Student: The target is a DinB superfamily protein, with this sequence: MPEELPHDAGPDGAAPAEAGTADEQLSLGSERAALESFLDAQREGLVRKVAGVIDADARRAPTASALTLLGLLKHATVWERRWFQVVLLGRPSGEPWPDVRGGHEATFAVDEQDTVAHWVAAYREACEASRVAAAGVGLDERCVRTDLLDANLRYVLFHLVEETARHAGHADIIRETIDGSVGF

The starting minibinder is: SDEDEIIALISELYATFSRMRNGGTSEAEAVAEVRKEIIEYAKEEGVDYTDEEIEDIIERVVLRFEFLNS

Structure prediction before any mutation:
Amino acid sequence: MPEELPHDAGPDGAAPAEAGTADEQLSLGSERAALESFLDAQREGLVRKVAGVIDADARRAPTASALTLLGLLKHATVWERRWFQVVLLGRPSGEPWPDVRGGHEATFAVDEQDTVAHWVAAYREACEASRVAAAGVGLDERCVRTDLLDANLRYVLFHLVEETARHAGHADIIRETIDGSVGF
Amino acid sequence: SDEDEIIALISELYATFSRMRNGGTSEAEAVAEVRKEIIEYAKEEGVDYTDEEIEDIIERVVLRFEFLNS
Repeated sequence: MPEELPHDAGPDGAAPAEAGTADEQLSLGSERAALESFLDAQREGLVRKVAGVIDADARRAPTASALTLLGLLKHATVWERRWFQVVLLGRPSGEPWPDVRGGHEATFAVDEQDTVAHWVAAYREACEASRVAAAGVGLDERCVRTDLLDANLRYVLFHLVEETARHAGHADIIRETIDGSVGF
Repeated sequence: SDEDEIIALISELYATFSRMRNGGTSEAEAVAEVRKEIIEYAKEEGVDYTDEEIEDIIERVVLRFEFLNS
């Protein structure tokens, strides 16, 4: 039998995880593995601060701003969809995600019909769809919708690490204000 | 191509939108001005945009602003 072709890194240097150990050595891993690990950590941190909070508390804006736990999670969900489904893949912005069409303020806006259960599920679904969308795309590969922003996947991942971390930090403080819960 | 013409239009509309937003005009007012400009452009060029096409152009302008200012 001819030997199997060697494992090869994608165009951005990302290698398939050999023997399933990439997570244990992320400080020595590829840029892609590091970016994905940091982003997932921020996604998880944001969810952790919202999941399990009763809906009424999740809609409170306890600071001077209009920020709420639920609004932060909705906003993060919209931007997961905007970056990966619309910008990266070129999917229509209005279907099936009408909230992608809203302006900045609309992405945070929540009402009595919005629940923690709904938005936690929607966010997790959006994050998984983002992972699927990115799986076949190299870090230097340009997004499809260059008319919206001419960027590559590397930029998208760095930006989402930054944005998700900021909002997880907002969620940390809002949650502490609501019920005294502390920590990341 | 028709897409190239729309992209050029979006660039002009973006300049209007970003100037208004950065100057403190609400999103709703900036969108209304952009919509007016699309309608005027269509009339001048003899193009018949559907309502859905107009909303898509507006969305591309708004999203470009959000991406560049995020």

Tutor: All the structures and changes in binding we discuss are computed predictions, not measurements.

Student: In which direction does Lys43Arg in the binder push binding?

Tutor: Nowhere; predicted binding stays about where it is. This helix 2 position keeps its positive charge, and neither side chain makes lasting contact with the target. The starting design remains our reference, the best so far, on which each mutant is built and against which it is judged.

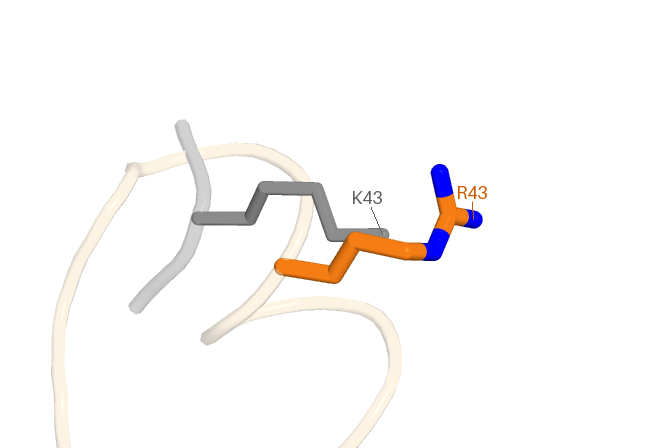
Lys43Arg is shown with the old side chain gray and the new one orange; target residues, otherwise blue, are too distant to appear. Here and below, any dashes link polar atoms that lie close in one sampled model; the description keeps to bonds found in a majority of the models.

Student: Is complex formation favoured or disfavoured by Glu66Gln?

Tutor: Neither, by prediction, so the reference stands. On helix 3, both side chains rest against target Trp79 and His104. Glutamine gives up the charge and a hydrogen bond to the His104 backbone, which suggests that neither matters much here.

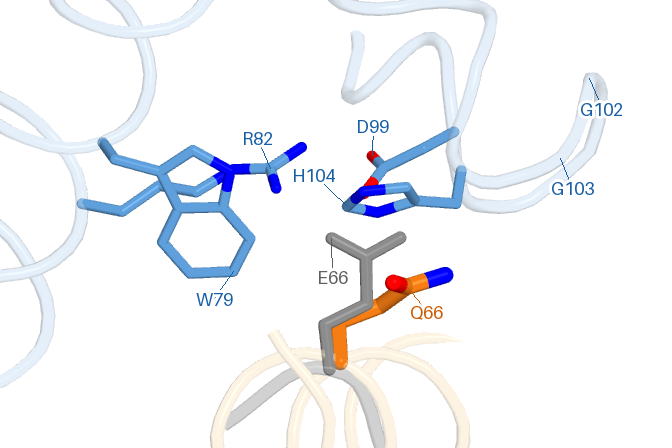
Glu66Gln is shown with target residues including Trp79, Arg82 and His104.

Student: Does binding rise after Arg64Asn?

Tutor: No, it is predicted to fall, and we keep arginine. From helix 3, Arg64 hydrogen-bonds to the backbone of target Asp147. Asparagine may be too short to do that, but the mutant cannot be placed reliably on the target, so its contacts are unknown.

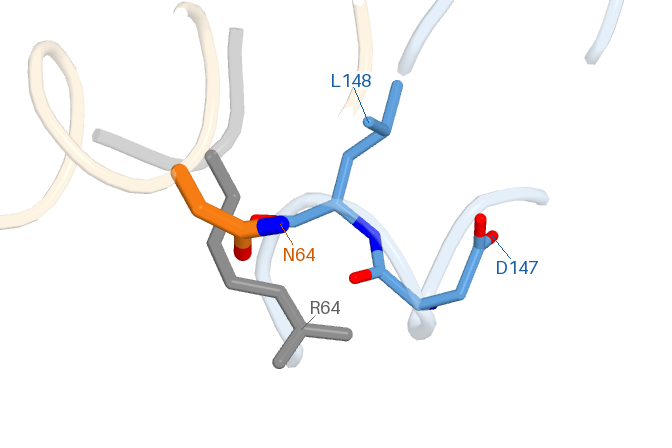
Arg64Asn appears beside target Asp147 and Leu148.

Student: Which way does Phe67Gln move binding?

Tutor: Downward, in the prediction, so it is set aside. Phe67, near the end of helix 3, sits among target Trp79, Trp83, Val87, Leu148 and Leu149. A polar amide probably suits that hydrophobic patch poorly, though there is no dependable model of the mutant complex.

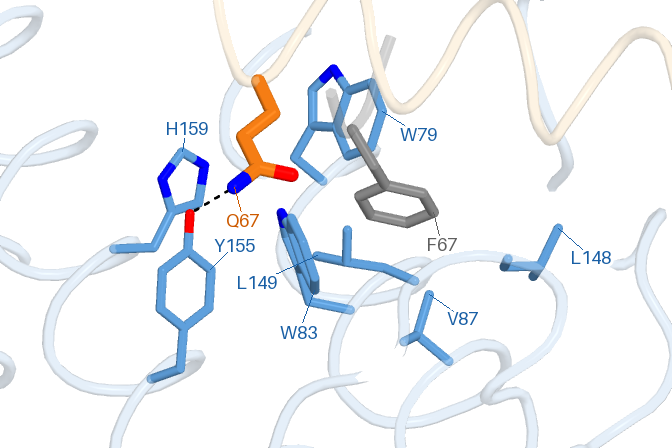
Phe67Gln is shown with target residues including Trp79, Trp83, Val87, Leu148 and Leu149.

Student: Does Tyr14His/Glu59Asp favour or disfavour the complex?

Tutor: It is predicted to favour it, and becomes the reference. Position 14, on helix 1, has no stable target contact either way. On helix 3, Glu59 hydrogen-bonds to target Ser93, whereas the shorter Asp59 lies against target Val100 and forms a salt bridge with Arg101. Binder Glu55 and Ile58 also engage that arginine, while binder Glu66 stops leaning on target His104. The new hold on this loop plausibly explains the gain, but neither mutation is tested alone.

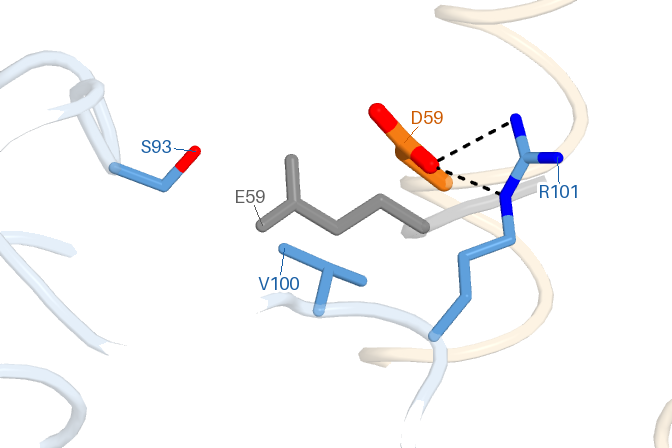
Glu59Asp is shown with target Ser93, Val100 and Arg101.

Student: Does binding go up with Phe67Val?

Tutor: Yes, predicted binding rises greatly, and valine joins the reference. Phenylalanine touches target Trp79, Arg82, Trp83, Val87, Leu148 and Leu149; valine keeps only Trp79, Trp83 and Leu149. Some contacts vanish elsewhere too, so the contacts alone don't explain the gain. Perhaps a compact hydrophobic side chain fits comfortably where the ring is crowded, without bringing in glutamine's polarity.

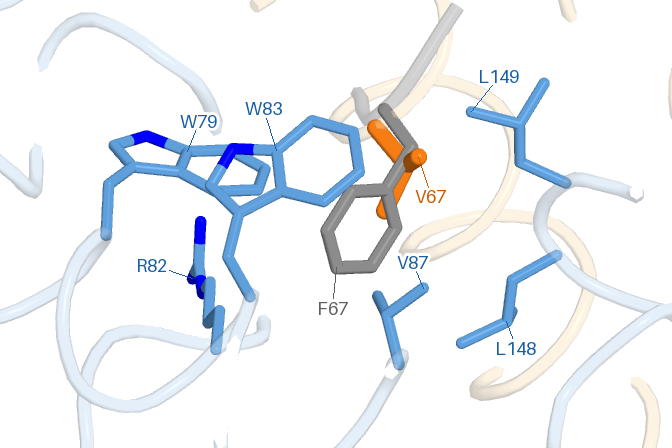
Phe67Val appears among target Trp79, Arg82, Trp83, Val87, Leu148 and Leu149.

Student: Where does Ile58Gln/Val67Phe push binding?

Tutor: Far downward, as computed, so neither is kept. On helix 3, Ile58 only grazes target Arg101, and glutamine has no consistent contact. Phe67 regains its wider reach, including target Val87 and Leu148, while binder Glu27 loses target Gly102 and binder Glu55 loses its salt bridge to Arg101. The previous mutant makes phenylalanine the likelier cause, although Gln58 may contribute.

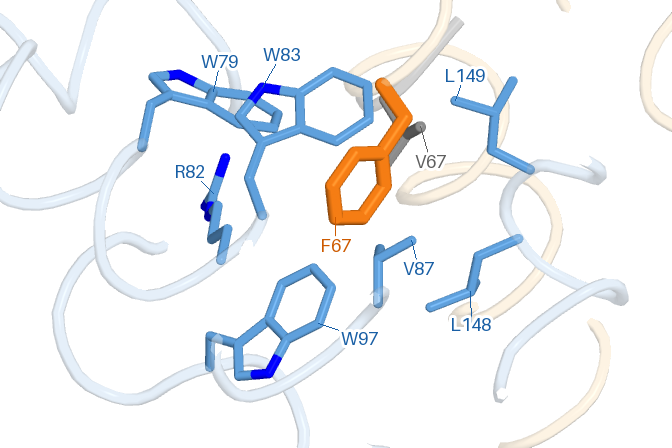
Val67Phe is shown with target residues including Trp79, Trp83, Val87 and Leu148.

Student: Is association favoured or disfavoured by Ile58Leu?

Tutor: Neither; modelled association is essentially unaffected, and Ile58 stays. Both isomers just brush target Arg101, so their different branching probably has little to act on.

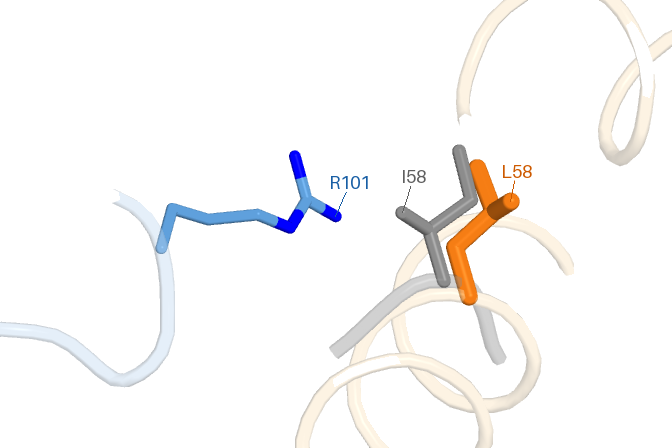
Ile58Leu appears next to target Arg101.

Student: Tell me whether binding rises after Arg60Tyr.

Tutor: No, it is expected to fall, so Arg60 remains. This helix 3 arginine forms a salt bridge with target Asp147, despite lying near the positive target Arg145. Tyrosine hydrogen-bonds to Asp147 and touches target Leu148, but the ion pair is gone, as is the one between binder Glu55 and target Arg101. Those charge pairings seem to be worth more than the new contacts.

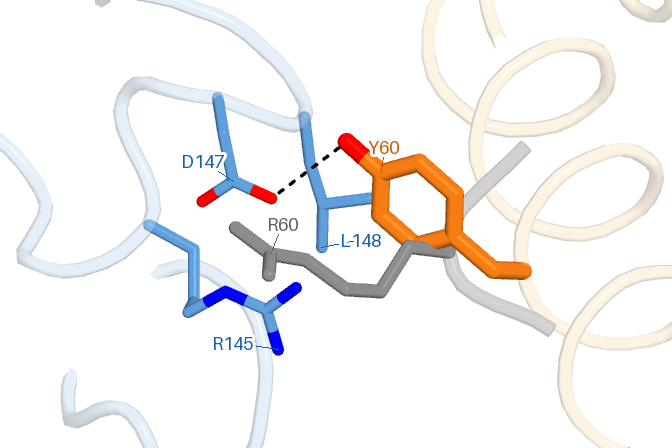
Arg60Tyr is shown with target Arg145, Asp147 and Leu148.

Student: In which direction does Leu63Gly/Arg64Glu take binding?

Tutor: Steeply downward, by prediction, and both are dropped. In the reference, binder Leu63 contacts target Arg82 and Leu148, while binder Arg64 meets Leu148 and the Asp147 backbone. The mutant's placement is uncertain, so I can only infer the reasons. Glycine removes a hydrophobic side chain and may loosen helix 3, and glutamate would put a negative charge near Asp147.

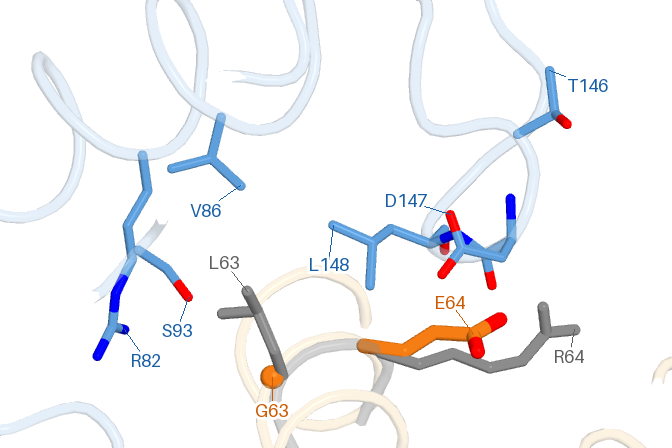
Leu63Gly/Arg64Glu is overlaid on the reference's pose, with target residues including Arg82, Asp147 and Leu148.

Student: Is complex formation helped or hindered by Val67Met?

Tutor: Strongly hindered, in the model, so valine stays. Methionine retains valine's partners, adds target Val87 and Leu148, and makes a backbone hydrogen bond to target His159. Meanwhile, binder Glu27 loses contacts with target Gly102 and Gly103. As with phenylalanine, a larger side chain touches more and fares worse, possibly because it shifts how the binder sits.

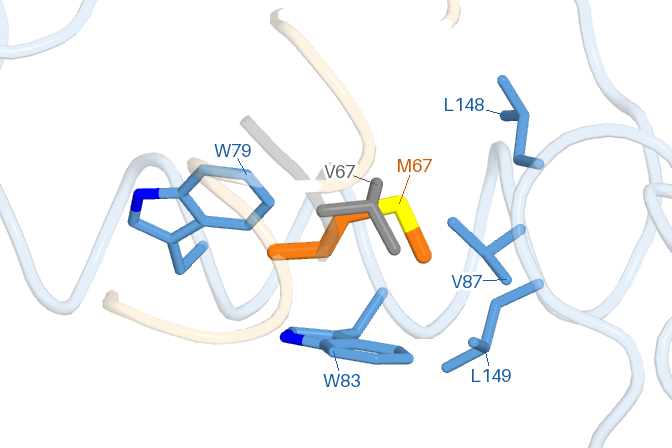
Val67Met appears among target Trp79, Trp83, Val87, Leu148 and Leu149.

Student: Does binding increase with Glu33Gln/Leu63Met?

Tutor: Yes, computed binding rises, making this the new reference. Position 33, on helix 2, has no persistent target contact before or after. Met63 keeps target Leu148 and trades Arg82 for Trp97 and Val100, and binder Glu66 and Val67 now meet Trp97 as well. Flexible methionine may help gather a hydrophobic cluster around that tryptophan, though this pair doesn't separate its effect from that of Gln33.

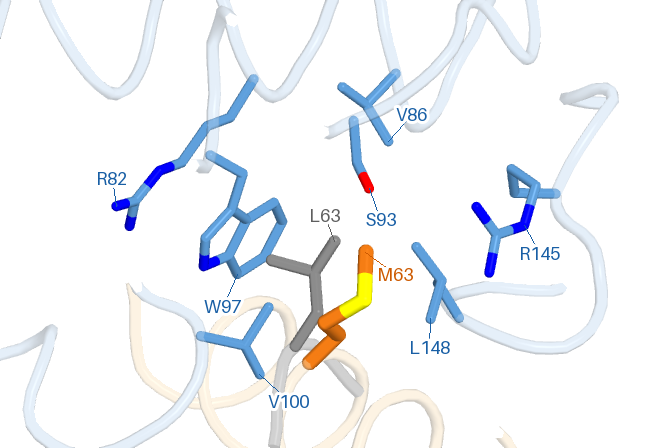
Leu63Met is shown with target residues including Arg82, Trp97, Val100 and Leu148.

Student: Which way does Met63Leu/Glu66Gln send binding?

Tutor: Downward, according to the prediction, so the reference holds. Leu63 returns to target Arg82 and Leu148, and binder positions 63, 66 and 67 all lose target Trp97. Gln66 adds hydrogen bonds to target Arg82 and the Val100 backbone, apparently without compensating. Since Glu66Gln alone is neutral in the starting design, losing methionine is the likelier cause.

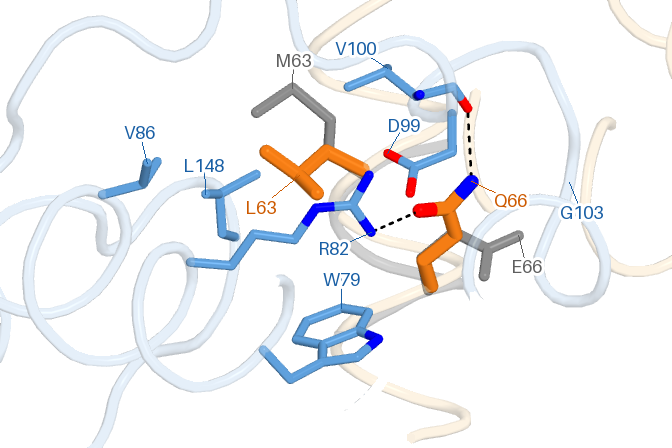
Met63Leu/Glu66Gln is shown with target residues including Trp79, Arg82, Val100 and Leu148.

Student: Is the complex favoured or disfavoured by Glu66Lys/Val67Leu?

Tutor: Disfavoured, as modelled, and neither carries forward. Lys66 keeps target Trp79 and Trp97 and adds hydrogen bonds to the backbone of target Val100 and Gly102. Leu67 gains target Val87 and Leu148 but loses Leu149. That reach resembles the other large residues at 67, although the charge reversal at 66 could also be responsible.

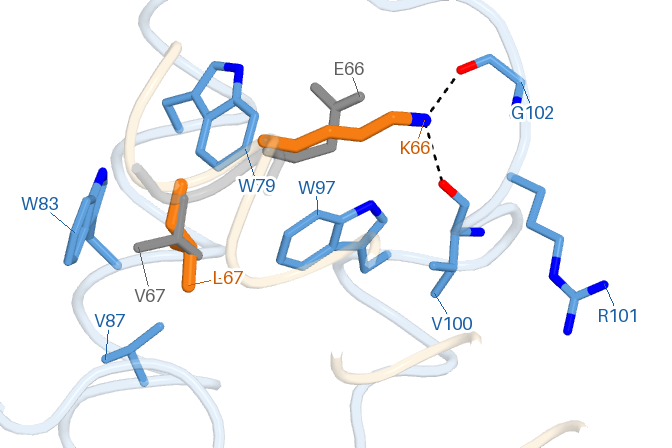
Glu66Lys/Val67Leu appears with target residues including Trp79, Trp83, Val87, Trp97 and Val100.

Student: Does binding rise after Glu27Asn/Val62Asp?

Tutor: No, it is predicted to fall sharply, leaving the reference unchanged. Glu27, on helix 2, lies against target Arg101, which Asn27 scarcely reaches. Val62, on helix 3, rests on target Val100; Asp62 loses that contact and only skims Arg101. Removing an acid near the arginine and replacing a hydrophobic contact with a charge could both be costly.

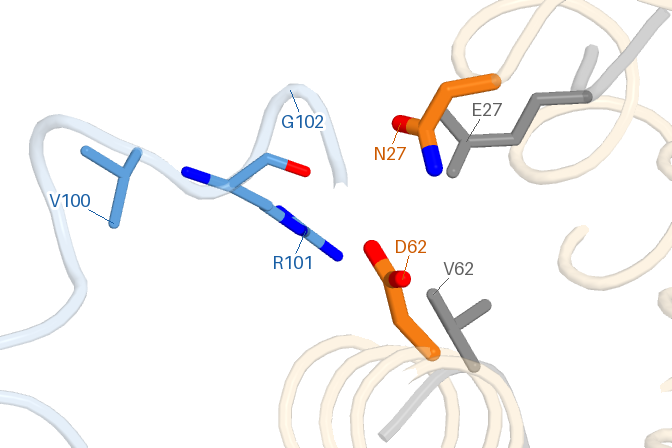
Glu27Asn/Val62Asp is shown with target Val100, Arg101 and Gly102.

Student: In which direction does Arg35Asp/Val67Thr push binding?

Tutor: A long way down, by prediction, so both are discarded. Arg35, on helix 2, sits near the like-charged target Arg101, and aspartate removes that possible repulsion without gaining a stable contact. Thr67 keeps target Trp83 but loses Trp79, Trp97 and Leu149. Threonine is about valine's size, so its hydroxyl may be unwelcome in this patch, though I can't exclude an effect of Asp35.

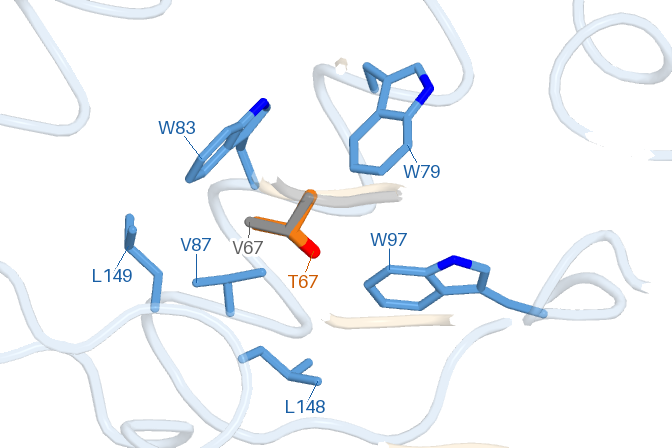
Val67Thr appears with target residues including Trp79, Trp83, Trp97 and Leu149.

Student: Does Phe17Tyr/Glu66Gln favour or disfavour complex formation?

Tutor: Neither; predicted formation is about the same, and we keep the reference. Position 17, on helix 1, makes no lasting target contact with either ring. Gln66 stays against target Trp79, exchanges packing against Trp97 for a hydrogen bond to it, and also bonds to the target's Val100 backbone. Again, the negative charge at 66 looks dispensable.

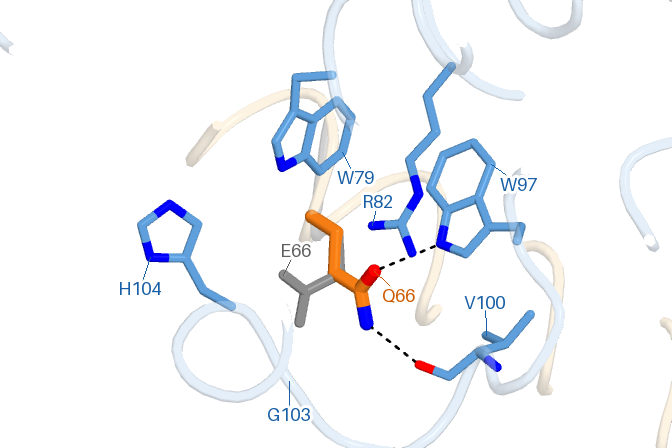
Glu66Gln is shown with target residues including Trp79, Trp97 and Val100.

Student: Which design comes out best overall?

Tutor: The one carrying Tyr14His/Glu33Gln/Glu59Asp/Leu63Met/Phe67Val. It is predicted to bind far better than the starting design, and its interface is modelled with confidence. Its sequence is: SDEDEIIALISELHATFSRMRNGGTSEAEAVAQVRKEIIEYAKEEGVDYTDEEIEDIIDRVVMRFEVLNS

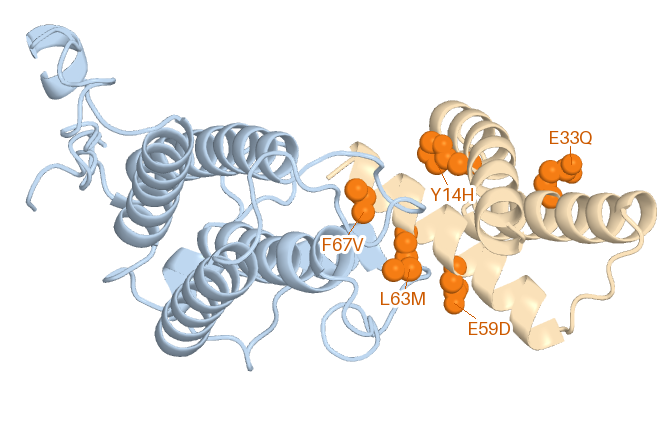
The whole final complex shows the target in pale blue and the binder in pale orange, with side chains that differ from the start as orange spheres.

Student: So what does this target want from a binder?

Tutor: The predictions favour an interface carried mainly by helix 3, with a hydrophobic centre and charged flanks. The clearest preference is for compact, nonpolar valine at binder position 67, against target Trp79, Trp83, Trp97 and Leu149. Evidence from paired mutations supports methionine at 63, reaching target Trp97, Val100 and Leu148, and valine at 62, against Val100.

On one flank, the favoured design surrounds target Arg101 with the binder's acidic Glu27, Glu55 and Asp59. On the other, binder Arg60 pairs with the charge of target Asp147, while binder Arg64 bonds to its backbone. Binder position 66 accepts glutamate or glutamine, and the conservative swaps at 43 and 58 make little difference.

The predictions argue against larger or polar side chains at 67 and against giving up Arg60 or Arg64. Less directly, they warn against glycine at 63 and aspartate at 62. At the hydrophobic patch, they favour a small nonpolar side chain over one that touches more of the target.